# Antibody substitutions against an RNA polymerase alpha C-terminal domain protein

The target is an RNA polymerase alpha subunit C-terminal domain-containing protein from Sphingobacteriaceae.

Target sequence: MPYAEIILNTPITGLEFSEEFKRKAMQLGFHSLTGLLEHQPSELLKFPGFGYRMLTEYISFMEKEKLGKYIMP

Starting antibody Fv, numbered sequentially along the heavy (H:) and light (L:) chains: VH: QVQLLESGGGLVQPGGSLRLSCAASGFYLERFEISWVRQAPGKGLEWVSGIQGFGGKTYYADSVKGRFTISRDNSKNTLYLQMNSLRAEDTAVYYCARLELLDGEDYAYLYWGQGTLVTVSS VL: QSVLTQPPSASGTPGQRVTISCSGSSSIIERLYISWYQQLPGTAPKLLIYKDNKRPSGVPDRFSGSKSGTSASLAISGLQSEDEADYYCSAYDESLSRAVFGGGTKLTVL

Structure prediction before any mutation:
């Protein structure tokens, strides 16, 4: 899936996330979606500063881009 | 395509119990906050309860707290509302609705079911 | 007694512009985004406006939203008979994880 590979490898700062999401993701060391995809959604909630709003924005973006299949169950 | 389908409504006496279901298709229910919103005959919309995705934290309107329980069965992709100690004022059409984070900034209900009627009457 | 107050009714003739107001405390109207829902008779609510003034895909541009001070408004231009419905303003309060709805406005097209 060429489009999916492009989005998954684009830096988070270059994607259509809120500025708050981008700032917090960088603080936690998440530079691309592949880093987020290494974790179950429940695990992401345990990172300091990665609360439910952050998780919701991440899931919403992935579902909008039809990348929800990559999210760990 | 995203769909929500409520069922389980009916006629029940005051003090009775009823369990509503909301079957989801076209998406994984556990990924989204889903809410129950009700509408008494001839009246407006009233938010009743919500359940967050993944972590499953639950929230209730004061009018139903302690009597209603929202829950989710991820294996059946189905949301439930267990309603106990029913009162006449609980008579309403009950909708389930999916909360959306639009433009990364605003929460609103984009997808709604058709509703199921609960009548609490002697 | 809803925390968001709407007039109970409104009316207009085809082709006219109608506005429906929604007022409330500054802790809701100024702090939170306002959404609007249309409910045709016998149907579920449909999202018309989010983020105070944005239309989701498929909503005609004759529906518009605005907000000033402690009041929000839904405007319908070029009124059509199929616009006869109930209209609700709403806000979702993320800090409380709950929504509030206005009492609704019944719009009659004369």
């Amino acid at each position: 899936m060429p489009y999916a590979e492009i989005i998954l490898n684009t830096p988070i700062t270059g994607l259509e996330f809120s500025e708050e999401f981008k700032r917090k993701a960088m603080q936690l060391g998440f530079h691309s979606l592949t880093g987020l995809l290494e974790h179950q959604p429940s695990e992401l909630l345990k990172f300091p500063g990665f609360g439910y709003r952050m998780l919701t924005e991440y899931i919403s973006f992935m579902e909008k881009e039809k990348l929800g299949k990559y999210i760990m169950p | 395509q995203v769909q929500l389908l409520e069922s389980g409504g009916g006629l029940v006496q005051p003090g009775g119990s009823l369990r509503l279901s909301c079957a989801a298709s076209g998406f994984y229910l556990e990924r989204f906050e889903i809410s129950w919103v009700r509408q008494a005959p001839g009246k407006g919309l009233e938010w009743v309860s919500g359940i967050q995705g993944f972590g499953g934290k639950t929230y209730y309107a004061d009018s139903v707290k302690g009597r209603f329980t929202i829950s989710r069965d991820n294996s059946k992709n189905t949301l439930y509302l267990q309603m106990n100690s029913l009162r006449a004022e609980d008579t309403a059409v009950y909708y389930c609705a999916r909360l959306e984070l639009l433009d990364g900034e605003d929460y609103a209900y984009l997808y709604w079911g058709q509703g199921t009627l609960v009548t609490v009457s002697s | 007694q809803s925390v968001l107050t709407q007039p109970p009714s409104a009316s207009g003739t085809p082709g006219q512009r109608v506005t429906i107001s929604c007022s409330g405390s500054s802790s809701i109207i100024e702090r939170l985004y306002i959404s609007w829902y249309q409910q045709l008779p016998g149907t579920a609510p449909k999202l018309l406006i989010y983020k105070d003034n944005k239309r989701p895909s498929g909503v005609p541009d004759r529906f518009s939203g605005s907000k000033s001070g402690t009041s929000a408004s839904l405007a319908i231009s070029g009124l059509q008979s199929e616009d006869e419905a109930d209209y609700y303003c709403s806000a979702y309060d993320e800090s409380l994880s709950r929504a509030v709805f206005g009492g609704g406005t019944k719009l009659t097209v004369l």

Every structure and binding outcome here comes from computation rather than experiment.

## Mutant 1: H:p.Gly104Tyr and H:p.Glu105His

In CDR-H3, the backbone of H:Gly104 hydrogen-bonds to the target's Arg53, which H:Glu105 only grazes. Placed in the parent (the best design so far, here the starting Fv), these substitutions shift predicted binding unfavorably.

No reliable pose emerges. Added bulk may crowd the loop, or the lost negative charge may matter near arginine. The parent is retained.

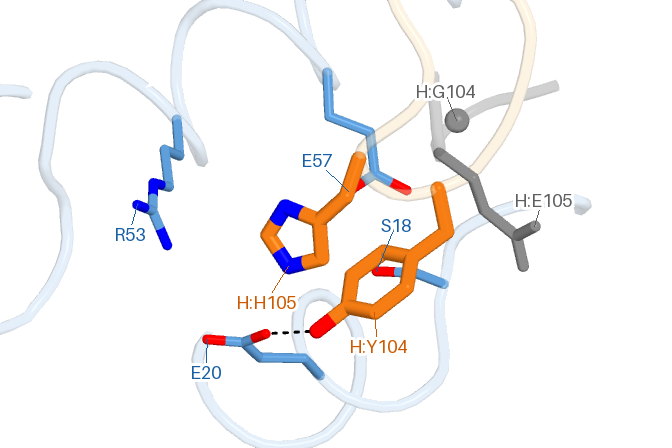
H:p.Gly104Tyr and H:p.Glu105His with target Arg53 and Glu57, showing old side chains in gray, new ones in orange and target residues in blue. Each close-up shows one of several predicted models, with close polar atoms joined by dashes; the text counts only contacts that most of the models share.

## Mutant 2: H:p.Arg31His, H:p.Gln52Trp, H:p.Leu101Tyr and H:p.Gly104Tyr

H:Arg31, in CDR-H1, lies against target Ile59 and Ile71, forms a salt bridge with Glu63 and hydrogen-bonds to the Gly68 backbone. H:Gln52 rests on target Tyr52, H:Leu101 covers Arg53, Thr56 and Glu57, and H:Gly104 bonds to Arg53. The variant is predicted to be strongly affinity-lowering.

Its placement is uncertain. Histidine probably lacks arginine's reach, and three enlarged side chains may not fit, but their effects cannot be separated.

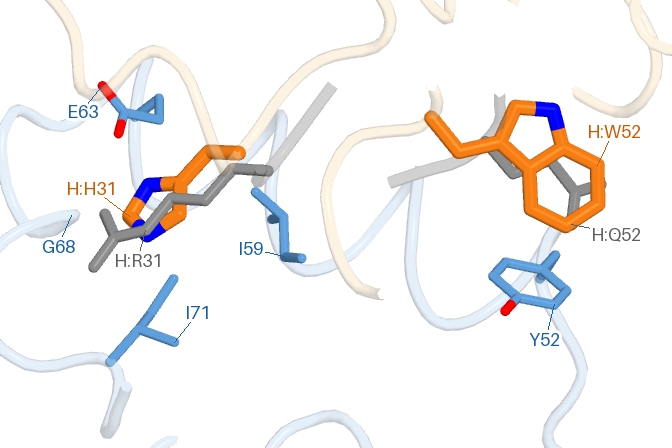
H:p.Arg31His and H:p.Gln52Trp with target Tyr52, Ile59, Glu63 and Ile71.

## Mutant 3: H:p.Arg31Lys and H:p.Gly53Arg

H:Arg31 pairs with target Glu63, while H:Gly53 in CDR-H2 makes a backbone hydrogen bond to target Tyr52. Introduced into the parent, the pair produces a large loss in predicted binding.

The complex is not modelled confidently. Lysine keeps the charge but lacks arginine's flat, multiply bonding tip, and a long side chain at H:53 may obstruct the backbone's close approach.

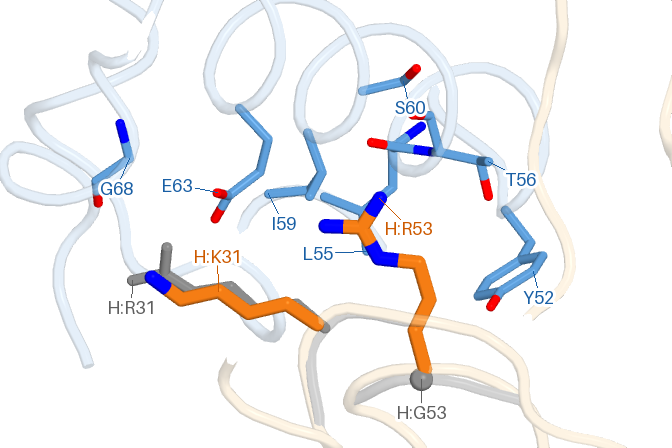
H:p.Arg31Lys and H:p.Gly53Arg on the parent's pose, with target Tyr52, Thr56, Ile59 and Glu63.

## Mutant 4: H:p.Gly104Asn

H:Gly104 contributes only its backbone hydrogen bond to target Arg53. Predicted binding with asparagine here worsens sharply.

Without a dependable pose, the contacts offer no explanation. The substitution alone accounts for the loss in this parent, so glycine stays.

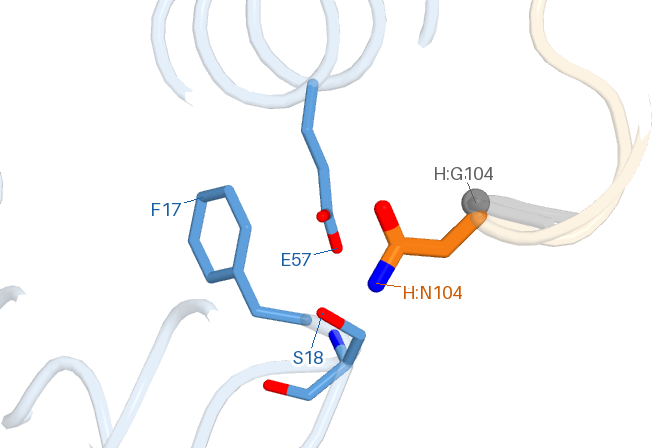
H:p.Gly104Asn on the parent's pose, with target Phe17, Ser18 and Glu57.

## Mutant 5: H:p.Arg31Ile, H:p.Glu33Asp, H:p.Leu101Ile and H:p.Tyr107Asp

H:Arg31 spans the target's Ile59 patch, H:Glu33 brushes Tyr52, and both H:Leu101 and H:Tyr107 lean on Arg53. The sequence containing these substitutions is predicted to bind much more loosely.

No clear docking arrangement remains. Removing a salt bridge and an aromatic ring together plausibly weakens both ends of the interface.

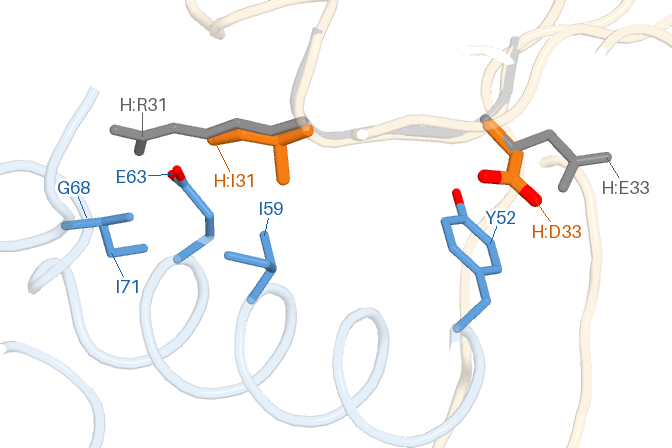
H:p.Arg31Ile and H:p.Glu33Asp on the parent's pose, with target Tyr52, Ile59, Glu63 and Ile71.

## Mutant 6: H:p.Tyr28Met, H:p.Arg31Trp and H:p.Phe32Tyr

All three lie in CDR-H1. H:Tyr28 has no lasting target contact, H:Arg31 makes its salt bridge and neighboring contacts, and H:Phe32 rests against target Glu63. Together, the substitutions shift predicted binding favorably.

H:Trp31 gives up arginine's polar bonds but covers target Ile59, Glu63 and Ile71, while H:Tyr32 hydrogen-bonds to Glu63. H:Met28 makes no steady contact, and H:Phe54 picks up target Leu45. The likely logic is a division of labor: the broad indole buries nonpolar surface while the tyrosine hydroxyl satisfies the carboxylate. All three carry forward into the new parent.

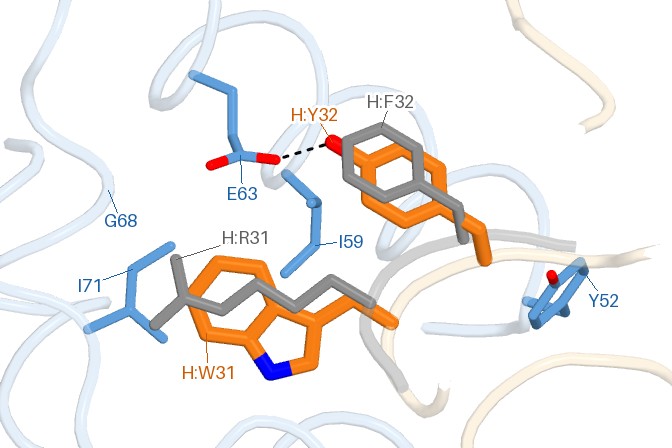
H:p.Arg31Trp and H:p.Phe32Tyr with target Ile59, Glu63, Gly68 and Ile71.

## Mutant 7: H:p.Trp31Ser and H:p.Tyr32Met

H:Trp31 covers the target's two isoleucines, and H:Tyr32 bonds to Glu63. This variant is predicted to be severely affinity-lowering.

The pose becomes unreliable. Serine is probably too small to cover the patch, and methionine has no hydroxyl to offer the glutamate. Both rings are retained.

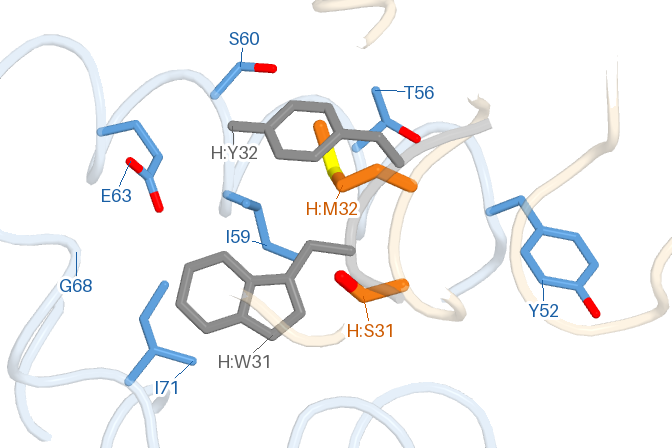
H:p.Trp31Ser and H:p.Tyr32Met with target Ile59, Glu63 and Ile71.

## Mutant 8: H:p.Gly104Asn

H:Gly104 still bonds through its backbone to target Arg53. Introduced into the current parent, asparagine produces a large gain in predicted binding.

H:Asn104 keeps that bond, hydrogen-bonds to the target's Glu16 backbone, and both touches and bonds to Glu57. H:Tyr107 gains contact with target Thr56, while H:Phe54 loses Leu45. A compact amide seems suited to this polar pocket.

Mutant 4 gives the opposite result with the same substitution, and the two parents differ only in CDR-H1. Perhaps the remodelled loop holds the antibody where asparagine can reach its partners. H:Asn104 joins the parent.

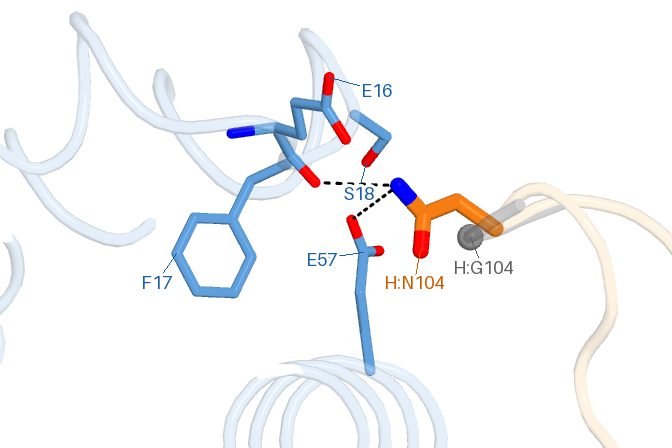
H:p.Gly104Asn with target Glu16, Phe17, Ser18 and Glu57.

## Mutant 9: H:p.Gly55Ala and L:p.Arg98Ala

H:Gly55 in CDR-H2 skims target Leu45, and L:Arg98 in CDR-L3 has no stable target contact. Predicted binding with the two alanines improves.

Neither adds a contact itself. Elsewhere, H:Glu33 gains a backbone hydrogen bond to target Tyr52, and H:Tyr107 bonds to Thr56. The effect may be indirect, perhaps through loop shape. Both substitutions are kept.

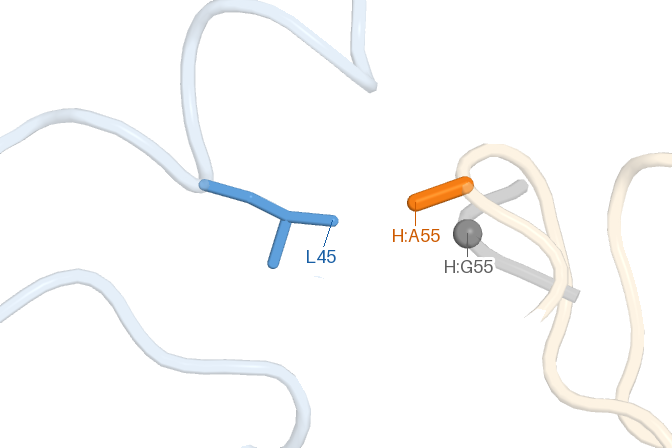
H:p.Gly55Ala with target Leu45.

## Mutant 10: H:p.Gln52Asn, H:p.Phe54Leu, H:p.Ala55Lys and H:p.Leu101Ile

H:Gln52 meets target Tyr52, H:Phe54 nestles against Pro41, Leu55 and Ile59, and H:Ala55 grazes Leu45. H:Leu101 lies across target Arg53, Thr56 and Glu57. The sequence containing all four substitutions is expected to bind far more loosely.

No trustworthy pose results. Three substitutions look conservative, but shortening or rebranching closely fitted side chains may leave gaps. The lysine could also contribute.

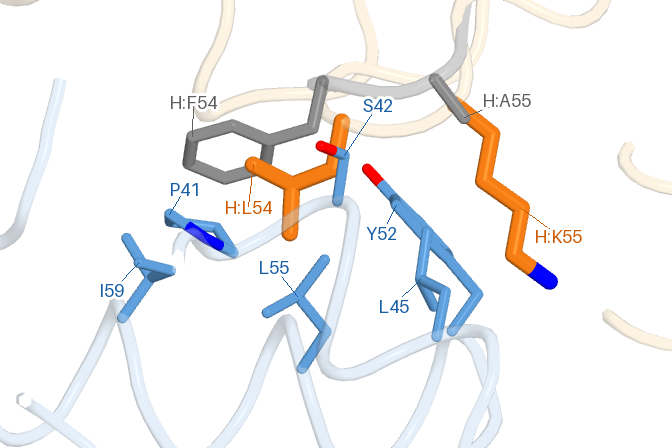
H:p.Phe54Leu and H:p.Ala55Lys on the parent's pose, with target Pro41, Leu45, Leu55 and Ile59.

## Mutant 11: H:p.Glu30Leu, H:p.Tyr32Phe, H:p.Ile34Met and H:p.Asn104Gly

H:Glu30 and H:Ile34 make no persistent target contacts. H:Tyr32 bonds to target Glu63, and H:Asn104 to Glu16, Arg53 and Glu57. Placed in the parent, the set shifts predicted binding very unfavorably.

The docking is uncertain. The two reversions remove a hydroxyl and an amide that serve separate target glutamates, a plausible cause, though neither is isolated here.

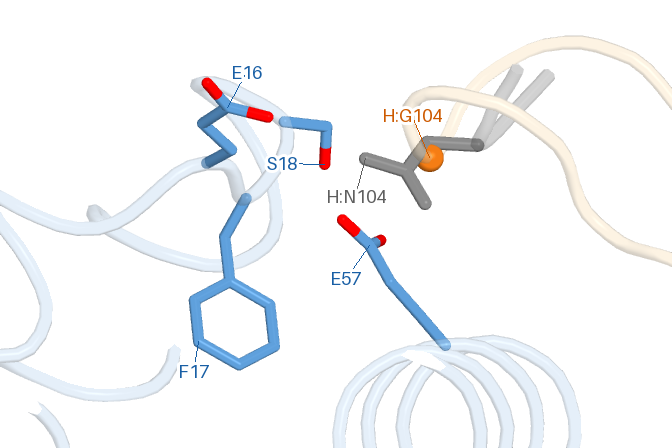
H:p.Asn104Gly with target Glu16, Phe17, Ser18 and Glu57.

## Mutant 12: H:p.Phe54Leu, H:p.Asp106Ser and L:p.Glu94Val

H:Phe54 occupies the hydrophobic patch beside target Pro41. H:Asp106 lightly touches target Arg53, with which L:Glu94 packs and forms a salt bridge. The variant is predicted to be strongly affinity-lowering.

No convincing complex forms in the model. Two negative charges disappear near the arginine, and leucine may underfill phenylalanine's site.

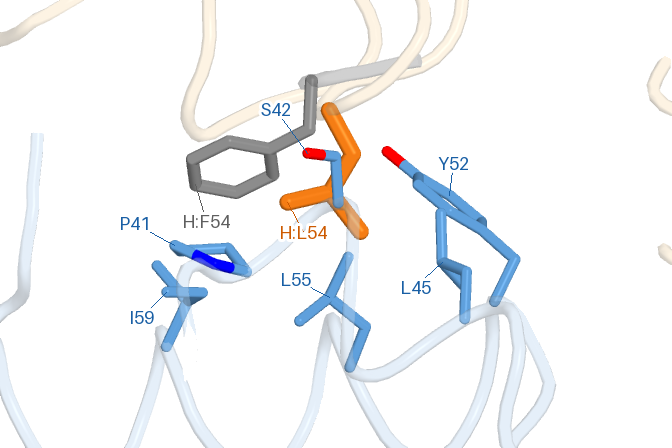
H:p.Phe54Leu on the parent's pose, with target Pro41, Leu55 and Ile59.

## Mutant 13: H:p.Tyr32Asn

H:Tyr32 hydrogen-bonds to target Glu63. Introduced into the parent, asparagine produces a steep loss in predicted binding.

The pose is no longer dependable. Asparagine can also donate hydrogen bonds, so the ring's length and bulk probably matter as well as its polar tip.

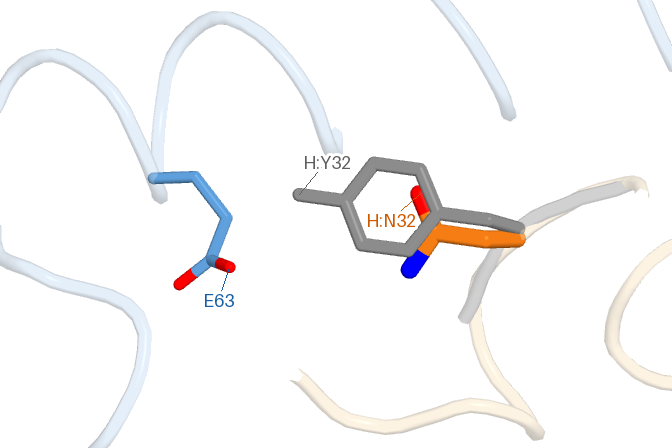
H:p.Tyr32Asn on the parent's pose, with target Glu63.

## Mutant 14: H:p.Trp31Phe

H:Trp31 now rests on target Ile59, Glu63, Gly68 and Ile71. Predicted binding with phenylalanine worsens greatly.

No confident placement is found, so aromatic character alone appears insufficient. Tryptophan and the original arginine both reach farther than phenylalanine, which may be necessary to span this patch. Tryptophan stays.

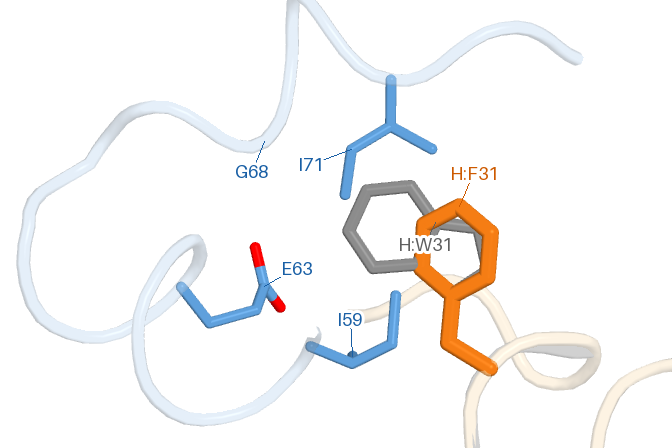
H:p.Trp31Phe on the parent's pose, with target Ile59, Glu63, Gly68 and Ile71.

## Mutant 15: H:p.Tyr107Phe, H:p.Ala108Thr, L:p.Arg31Glu and L:p.Pro56Leu

H:Tyr107 lies against target Arg53 and Thr56 and hydrogen-bonds to the latter. H:Ala108, L:Arg31 and L:Pro56 have no steady target contacts. The sequence containing these substitutions is predicted to bind more tightly.

H:Phe107 keeps the packing without the hydrogen bond, and the other three still make no lasting contact. H:Tyr32 adds packing against target Glu63. At target Arg53, H:Asn104 loses its backbone bond, and L:Glu94 loses its packing but keeps the salt bridge. These contacts do not explain the gain, although they suggest the hydroxyl at H:107 is dispensable. All four enter the parent.

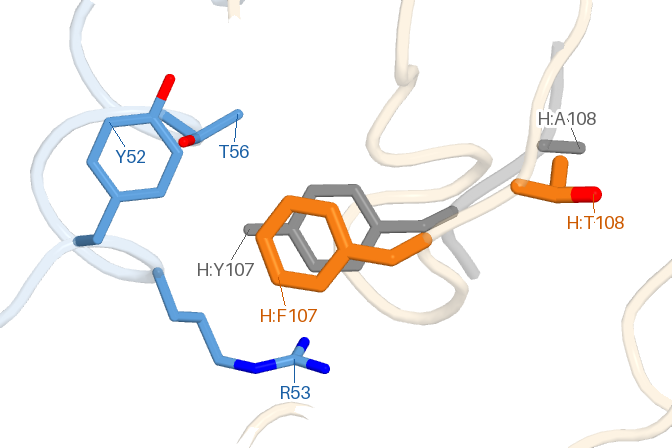
H:p.Tyr107Phe and H:p.Ala108Thr with target Tyr52, Arg53 and Thr56.

## Mutant 16: H:p.Tyr32Asp

H:Tyr32 both touches and hydrogen-bonds to target Glu63. Placed in the parent, aspartate shifts predicted binding sharply for the worse.

The model gives no reliable pose. As with asparagine, the ring is lost, and the added negative charge probably repels the glutamate. Tyrosine is retained.

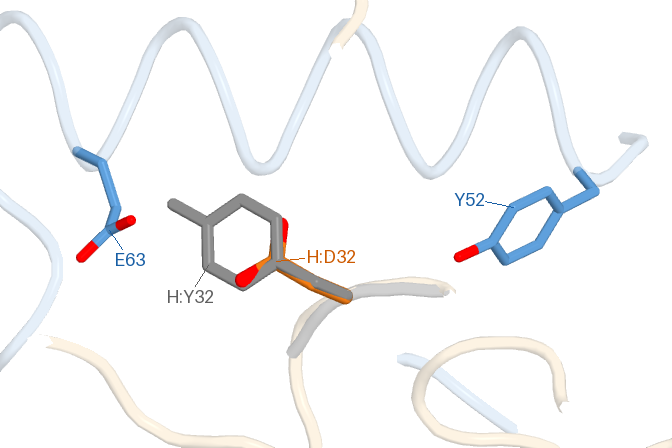
H:p.Tyr32Asp on the parent's pose, with target Tyr52 and Glu63.

## The resulting design

Mutant 15 is the overall best, combining its substitutions with those of mutants 6, 8 and 9. It has a confidently modelled interface and far better predicted binding than the starting Fv.

Final sequence: VH: QVQLLESGGGLVQPGGSLRLSCAASGFMLEWYEISWVRQAPGKGLEWVSGIQGFAGKTYYADSVKGRFTISRDNSKNTLYLQMNSLRAEDTAVYYCARLELLDNEDFTYLYWGQGTLVTVSS VL: QSVLTQPPSASGTPGQRVTISCSGSSSIIEELYISWYQQLPGTAPKLLIYKDNKRLSGVPDRFSGSKSGTSASLAISGLQSEDEADYYCSAYDESLSAAVFGGGTKLTVL

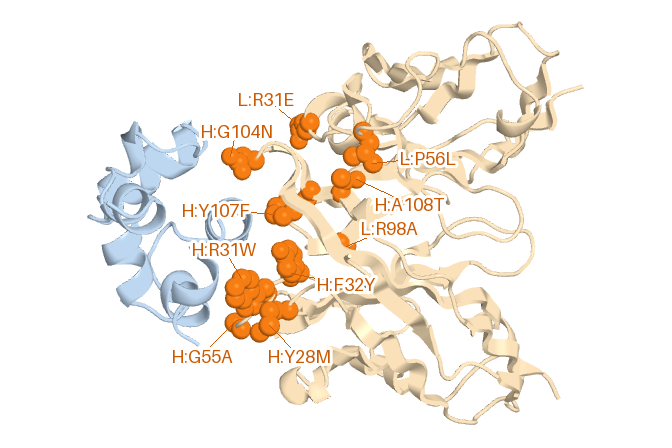
The whole final complex, with the target in pale blue, the binder in pale orange and side chains that differ from the start as orange spheres.

## What this target wants

The predictions favor large aromatics around the target's Ile59. Tryptophan at H:31 spans Ile59, Glu63, Gly68 and Ile71, and tyrosine at H:32 supplies a ring and a hydrogen bond for Glu63. Single substitutions support both choices. Phenylalanine at H:54 covers target Pro41, Leu55 and Ile59, although its replacement is tested only in combination.

Target Tyr52 is held by packing from H:Glu33 and H:Gln52 and by backbone bonds from H:Glu33 and H:Gly53. Around target Arg53, the favored arrangement combines nonpolar packing from H:Leu101 and H:Phe107, a backbone bond from H:Glu105 and a salt bridge from L:Glu94. A small amide at H:104 bonds to target Glu16 and Glu57, but is favored only after CDR-H1 is remodelled.

The predictions disfavor smaller side chains at H:31 and nonaromatic or acidic ones at H:32. Less certainly, because the substitutions come in groups, they argue against bulk at H:53 or H:104, reshaping H:Gln52, H:Phe54 or H:Leu101, and removing acids near target Arg53.